Side-chain changes in a minibinder against a DinB-like domain-containing protein

The binder covered a patch of helices and loops on its target, a DinB-like domain-containing protein. This surface combined aromatic and leucine side chains, a group of histidines and a short acidic stretch. The binder, a 69-residue miniprotein, met it mainly with its first and fourth helices and its C-terminal end.

Target sequence: MKRLLAFLLFSMFSAATLLAQKPNFIEGVGQGYDGEWTHVSRQLIALAEAIPADKYAWRPAPGVRSTGEVIMHIAGANFYFLSLMGQKLPPDFQSVDEEKVAPEKAKVVDWLKRSLDAAGNARAHVTAADLKKTAKFLDHTVTHDDIYLRMVIHNNEHMGQLVAYARMNGVVPPWSEK

Starting binder sequence: DKEVESAIFVLHIPAFWLKKDMPEESKEITDTLEAIKTMNPEDRRKAVKASHDKATGDKEFREKFGAAL

In silico complex, binder last:
């Protein structure tokens, strides 16, 4: 009983400590794909949580995605790339209308987190042989390794967009706070 | 069936993203995704494959989906 309780408490503290940490410049450096994925995932969550709910419908110009639409696009793209590699998506996502959900911060943040968790879990179970498997990305044949690389790039591309959106609305990214 | 389920999802995301830019193509895909809910497995597989092949073989579809990414 004493050893089981200590194990459970240690596991709880370790998970809580990781979740409470804010991203910083050095996070993930030198850790390859896993480090870069961890870093961008935590940046995205931090931005999505810091942007106020009343700014989720805001867009910088007509025809440009709103804050919530960008975040739903990130989530949808994560699920799309995972599906190319044979991962199943949540059944309830197949009925999501991204434009109708986009103004609702709580739902948007939940979808982002679920998509990031799905991608992280898929990568955690990948083998070197899995990375060499091929998939069709539209009319291109690519490897699973190529898809994972595009995933981290695509998430980071929109993370930069969200930094701009946050600052245009008077929100300092959490890792830039003094 | 895994191949069919993967193709259904691979159609779902582009159809929603292209709703404004390719509304007829988006509607054709979403109508197919609705219609297959009541099909037997053989007809479902054929319909999904046909829709997937048509969409991914269409250069305009690929270009506009790529731009939406």
């Amino acid at each position: 009983m004493k050893r089981l309780l200590a194990f459970l408490l240690f596991s709880m503290f370790s998970a809580a400590t990781l979740l409470a940490q804010k991203p910083n410049f050095i996070e993930g450096v030198g850790q390859g794909y896993d480090g870069e994925w961890t870093h961008v995932s935590r940046q995205l969550i931090a931005l999505a949580e810091a942007i106020p709910a009343d700014k989720y419908a805001w867009r910088p110009a007509p025809g440009v995605r709103s804050t919530g639409e960008v975040i739903m696009h990130i989530a949808g793209a994560n699920f799309y790339f995972l599906s190319l590699m044979g991962q199943k998506l949540p059944p309830d996502f197949q009925s999501v209308d991204e434009e109708k959900v986009a103004p609702e911060k709580a739902k948007v943040v939940d979808w982002l987190k679920r998509s990031l968790d799905a991608a992280g879990n898929a990568r955690a179970h990948v083998t070197a042989a899995d990375l060499k498997k091929t998939a069709k990305f539209l009319d291109h044949t690519v490897t699973h390794d190529d898809i994972y690389l595009r995933m981290v790039i695509h998430n980071n591309e929109h993370m930069g967009q969200l930094v701009a959106y946050a600052r245009m609305n008077g929100v300092v990214p959490p890792w830039s706070e003094k | 069936d895994k191949e069919v389920e993967s193709a259904i999802f691979v159609l779902h995301i582009p159809a929603f993203w292209l709703k404004k830019d390719m509304p007829e193509e988006s509607k054709e895909i979403t109508d197919t995704l609705e219609a297959i809910k009541t099909m037997n497995p053989e007809d479902r597989r054929k319909a999904v494959k046909a829709s997937h092949d048509k969409a991914t073989g269409d250069k305009e579809f690929r270009e506009k989906f790529g731009a939406a990414l």

All structures and outcomes described here came from a structural model, so they are plausible predictions that no experiment has checked. Each variant was made from the running best, initially the starting design, and compared with it.

1. H12F changed a histidine in binder helix 1 that hydrogen-bonded to the backbone of target F93 and Q94 and rested against Q94. The variant ranked lower. The model could not place it reliably, perhaps because a bulky, nonpolar ring was a poor neighbour for those polar backbone groups.

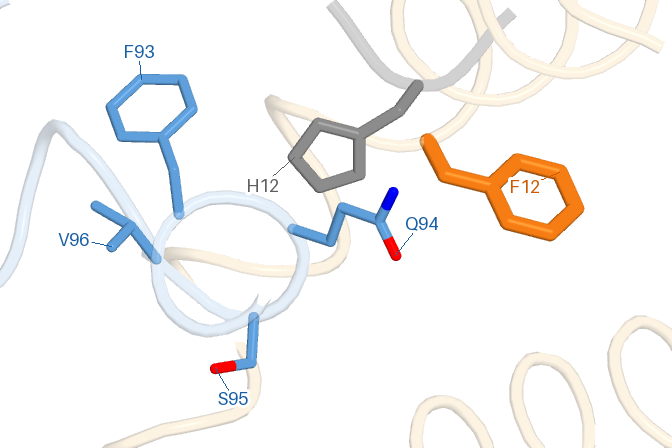
H12F, laid onto the earlier design's pose near target F93, Q94 and V96, with the old side chain gray, the new one orange and target residues blue. These views use one predicted model apiece and draw its polar contacts as dashes; the description keeps to bonds found in a majority of the models.

2. L69S altered the binder's last residue, which touched target F137 while its backbone hydrogen-bonded to target H73, H154 and H158. Predicted affinity was lower, and the binding position became uncertain. Serine has the same backbone groups, so the leucine side chain probably helped hold them in place.

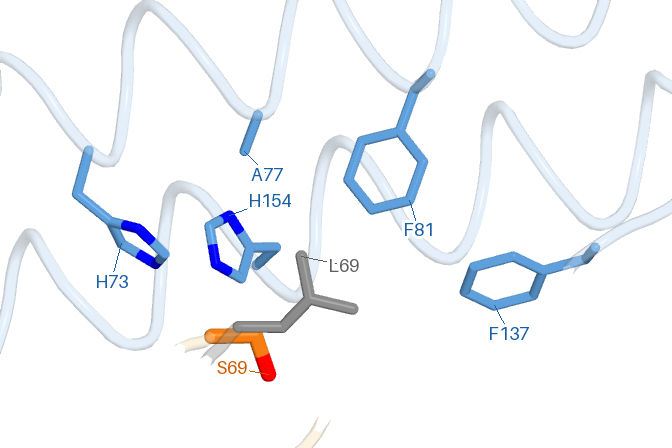
L69S among target H73, F81, F137 and H154.

3. F9A removed a ring in binder helix 1 that lay against target F79, S83 and L89. The change was predicted to be harmless, though it was not kept. Alanine still reached L89. Binder V10 lost target L84, but binder E5 and H12 picked up target K88 and L89 respectively, which may have compensated.

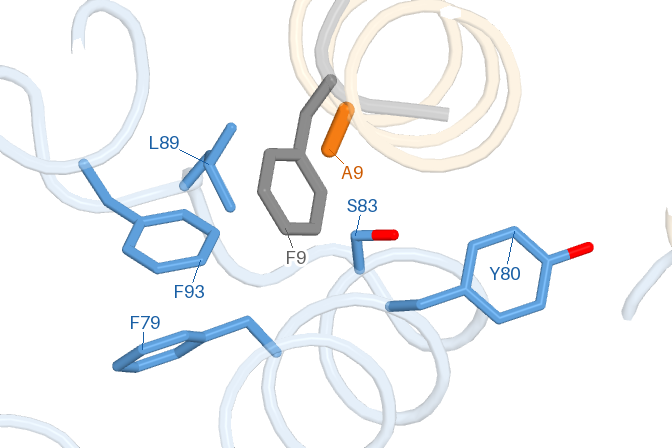
F9A beside target F79, S83 and L89.

4. F65D put an aspartate into binder helix 4, where phenylalanine had nestled against target Y80 and L138. The result was a predicted loss, with no dependable binding arrangement. A short, charged side chain would likely cover these residues poorly and be costly to remove from water.

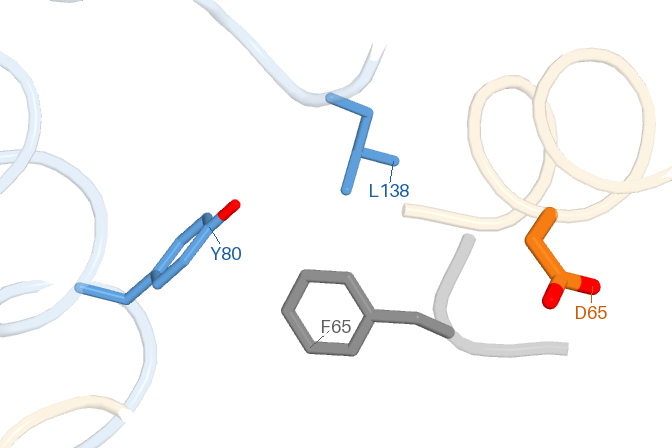
F65D, laid onto the earlier design's pose, with target Y80 and L138.

5. H12S returned to the binder histidine that bonded to the backbone of target F93 and Q94. The ranking was about the same, and the starting design remained the running best. Serine only grazed Q94. The histidine's hydrogen bonds thus seemed dispensable, suggesting that H12F had suffered from what phenylalanine introduced.

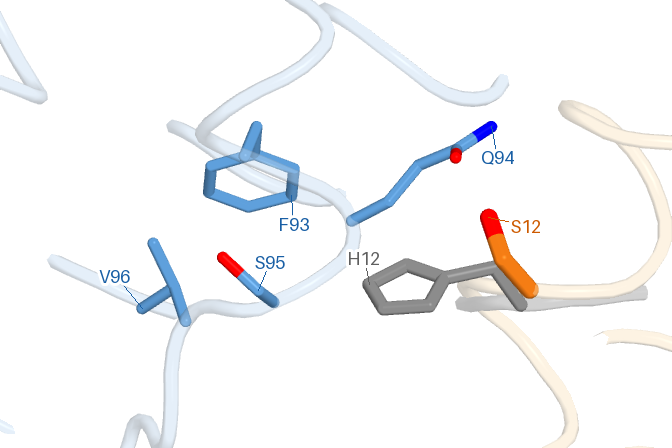
H12S next to target F93, Q94, S95 and V96.

6. G66L added a side chain to binder helix 4, at a glycine with no consistent target contact. The variant ranked higher and became the running best. Leucine settled against target F137 and L138, and binder K19 gained a salt bridge to target E99. The added hydrophobic contact probably helped, and leucine also favors a helix more than glycine does.

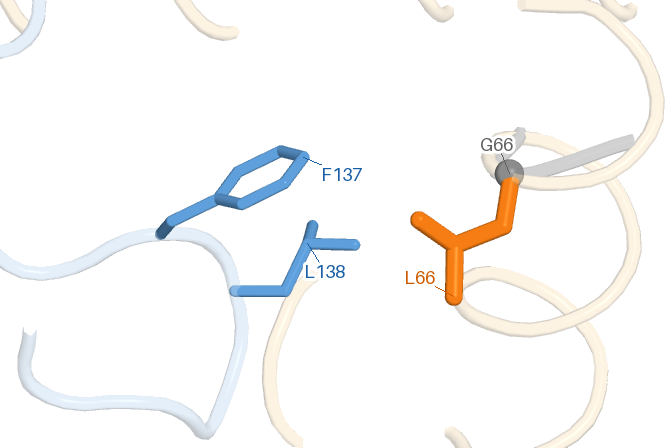
G66L with target F137 and L138.

7. A68M lengthened a residue in binder helix 4 whose backbone hydrogen-bonded to target R65. Predicted affinity was essentially unchanged, and alanine stayed. Methionine kept that bond but added no contact, consistent with a side chain that mattered little. Elsewhere, binder F9, F16 and K19 lost their respective contacts with target F79, E98 and E99 at no evident cost.

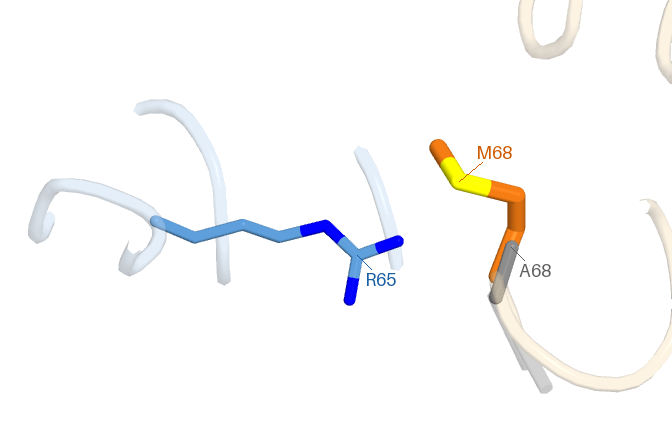
A68M beside target R65.

8. L66F exchanged the binder leucine lying against target F137 and L138 for an aromatic residue. This was predicted to be harmful. Phenylalanine retained both partners and also reached target H140, so the contacts did not explain the loss. The rigid ring may simply have fitted less comfortably.

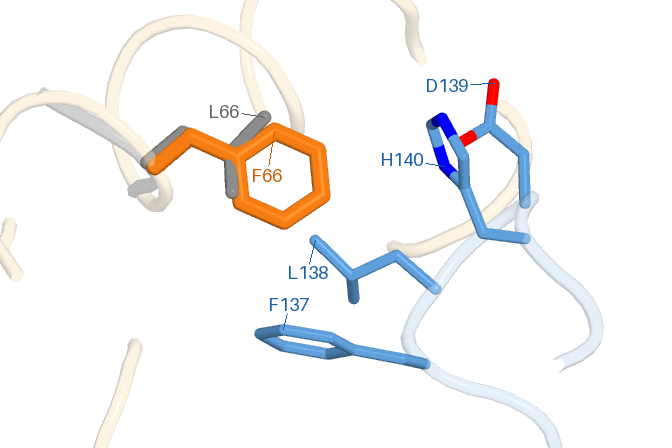
L66F with target F137, L138, D139 and H140.

9. F16Y added a hydroxyl to a ring in binder helix 1 that leaned on target E98 and E99. The variant ranked about level and was set aside. Tyrosine touched target D97 and E98 and hydrogen-bonded to D97, while binder K19 lost its salt bridge to E99. These effects may have cancelled.

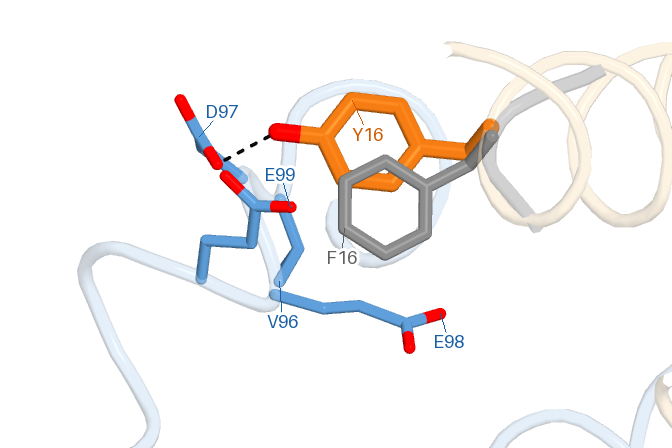
F16Y near target D97, E98 and E99.

10. V10F enlarged a valine in binder helix 1 that sat against target Y80, S83 and L84. A predicted loss followed. The ring touched target Y80 and L138 but left S83 and L84, while binder I13 lost target F93 and binder P14 lost Y80. The extra bulk probably disturbed the seating of the helix.

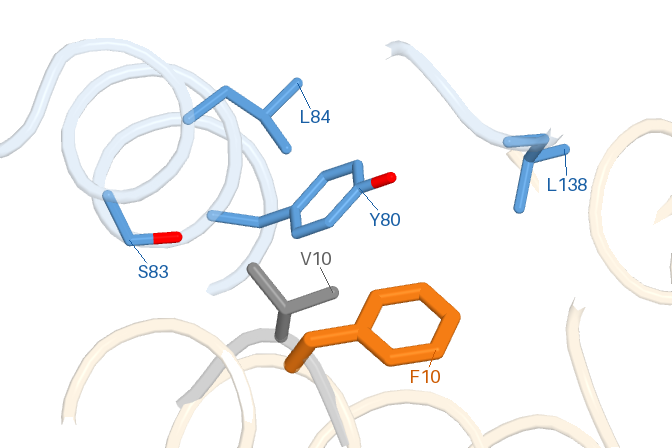
V10F among target Y80, S83, L84 and L138.

11. V10W placed tryptophan at the same binder position, where valine met target Y80, S83 and L84. This variant ranked far lower, and no reliable complex emerged. Together with V10F, it suggested that the site had too little room for aromatic rings.

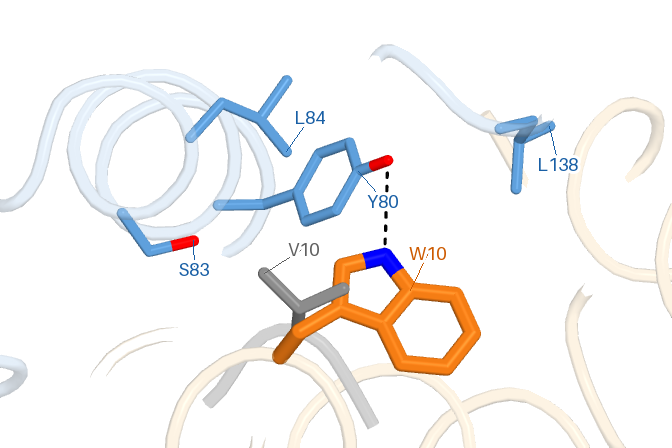
V10W with target Y80, S83, L84 and L138.

12. L66A shortened the binder leucine that covered target F137 and L138. Predicted affinity fell. Alanine made no lasting contact with the target, and binder F16 parted from target E98. Since alanine also favors helices, leucine's advantage likely depended on reaching the hydrophobic patch.

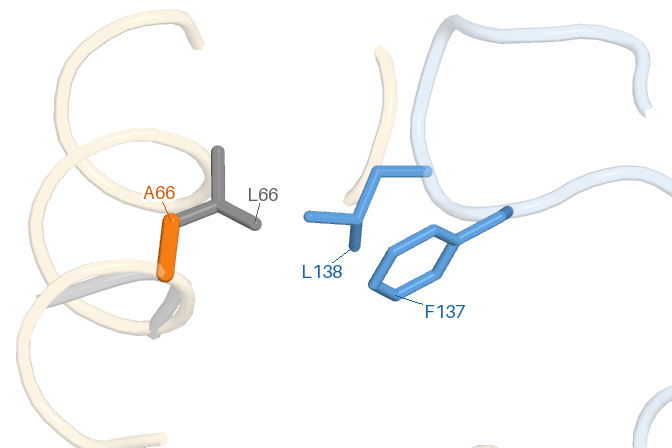
L66A near target F137 and L138.

13. V10Q introduced a longer, polar side chain in place of the binder valine touching target Y80, S83 and L84. The predicted gain was large, and this variant, which also carried G66L, became the running best. Glutamine kept contact with Y80 and L84 and hydrogen-bonded to both the backbone and side chain of S83. Binder I13 gained target F79, although binder P14 lost Y80. A slender, flexible chain apparently fitted where rings had not, and brought its amide to a polar partner.

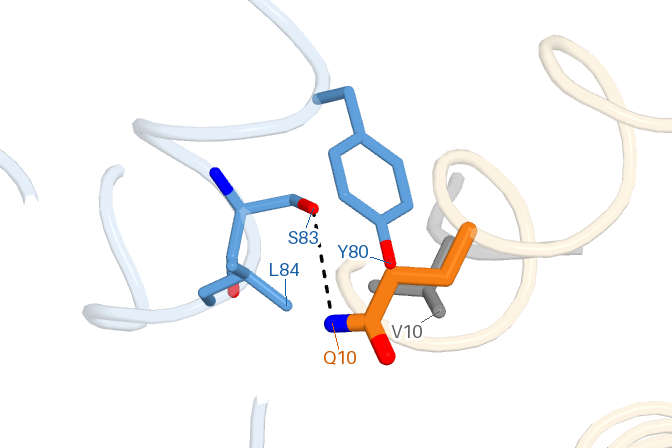
V10Q beside target Y80, S83 and L84.

14. W17N replaced a tryptophan in binder helix 1 that lay across target H73, G76 and A77. The change was predicted to be neutral and was not carried forward. Asparagine hydrogen-bonded to target R65 and H73, and binder P14 regained target Y80. Those interactions plausibly made up for the missing ring.

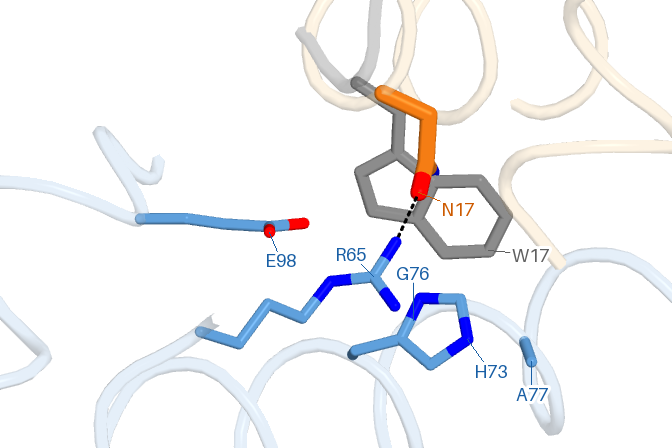
W17N among target R65, H73, G76 and A77.

15. K19N removed the charge from a lysine in binder helix 1 that formed a salt bridge with target E99. Predicted affinity was much lower, and the model found no convincing placement. The lysine's reach and its attraction to the whole acidic stretch may have mattered, since A68M and F16Y had lost that particular bridge without penalty.

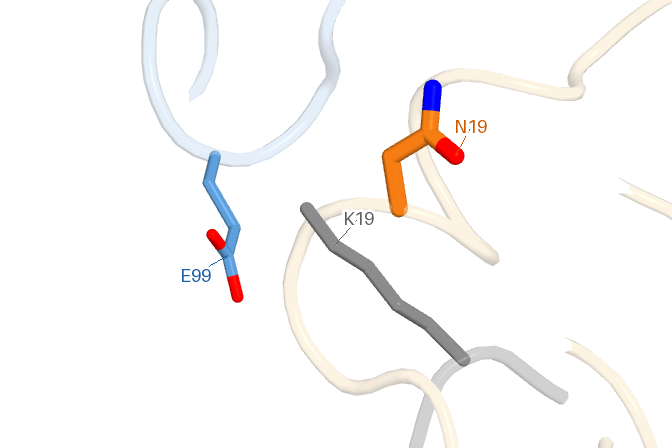
K19N, laid onto the earlier design's pose, with target E99.

16. F9Q changed the binder phenylalanine that by now contacted target F79, L89, F93 and Q94. It brought a large predicted loss. Glutamine touched target K88 and L89 and bonded to the L89 backbone. Binder I13, P14 and K20 gained contacts, but binder E5 and I8 lost target Q94, and binder S6 lost its packing against target S83. Alanine had been tolerated in the starting design, so either glutamine pulled the helix into a poorer position or the ring had perhaps since become more important.

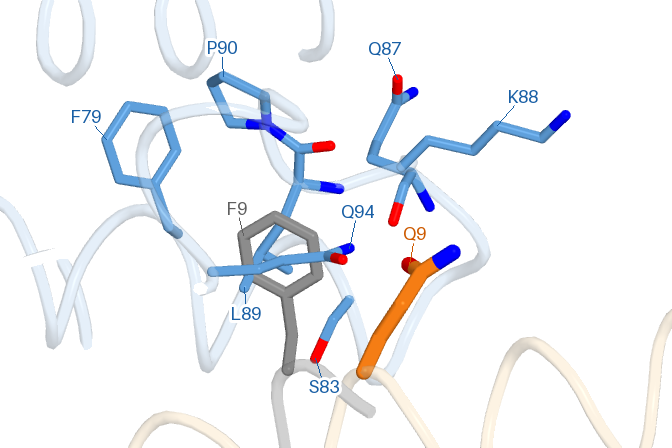
F9Q near target F79, K88, L89 and Q94.

17. F16A trimmed away the binder ring resting on target E98 and E99. The change was predicted to be helpful and joined the running best. Alanine only brushed E98. Binder K19 added a salt bridge to target D97, binder P14 regained target Y80, and binder L69 traded target F137 for F81. Removing bulk, which tyrosine had not done, may have given the lysine better access to the acidic stretch.

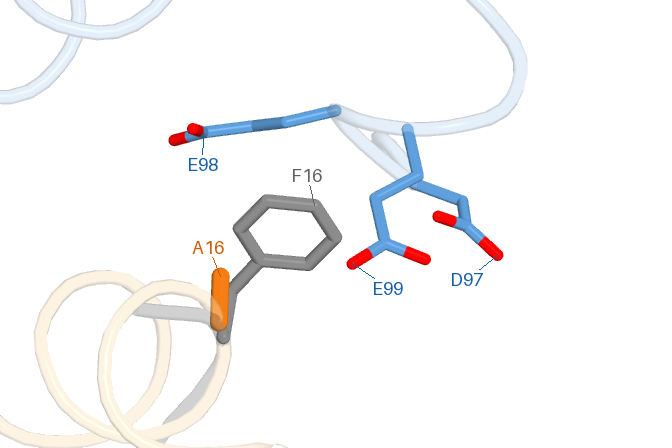
F16A beside target D97, E98 and E99.

18. W17K substituted lysine for the binder tryptophan, which covered target H73, G76 and A77 and at this stage hydrogen-bonded to target E98. The variant ranked far lower and could not be positioned with confidence. Because neutral asparagine had been tolerated, a positive charge near target R65 and H73 was a likelier cause than loss of the ring alone.

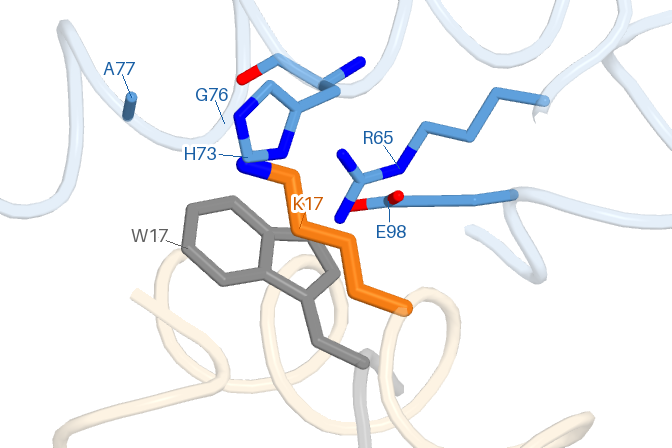
W17K, laid onto the earlier design's pose, with target R65, H73, G76, A77 and E98.

The best design overall was variant 17, which carried V10Q/F16A/G66L. It ranked far higher than the start, and its interface was predicted with confidence.

Final binder sequence: DKEVESAIFQLHIPAAWLKKDMPEESKEITDTLEAIKTMNPEDRRKAVKASHDKATGDKEFREKFLAAL

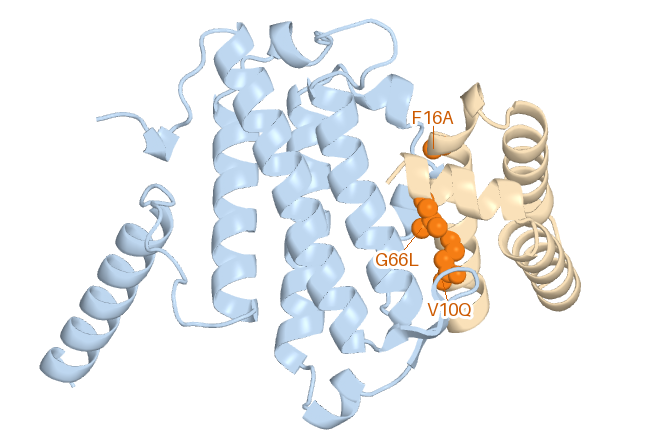
The whole final complex, with the target pale blue, the binder pale orange and the side chains that differ from the start as orange spheres.

On binder helix 1, the predictions favored glutamine at position 10, able to lie against target Y80 and L84 while bonding to S83. Facing target D97 to E99, they favored lysine at binder position 19 and a small residue at 16. At the binder's other end they favored hydrophobic side chains: phenylalanine at 65 against target Y80 and L138, leucine at 66 against target F137 and L138, and leucine at 69, whose backbone met the target histidines.

Binder F9, H12 and W17 also lined the interface, but accepted alanine, serine and asparagine respectively in the designs where those were tried, and position 68 accepted methionine. The binder choices to avoid, by these predictions, were aromatic rings at 10, phenylalanine at 12, glutamine at 9, lysine at 17, asparagine at 19, aspartate at 65, serine at 69, and either a tiny side chain or phenylalanine at 66.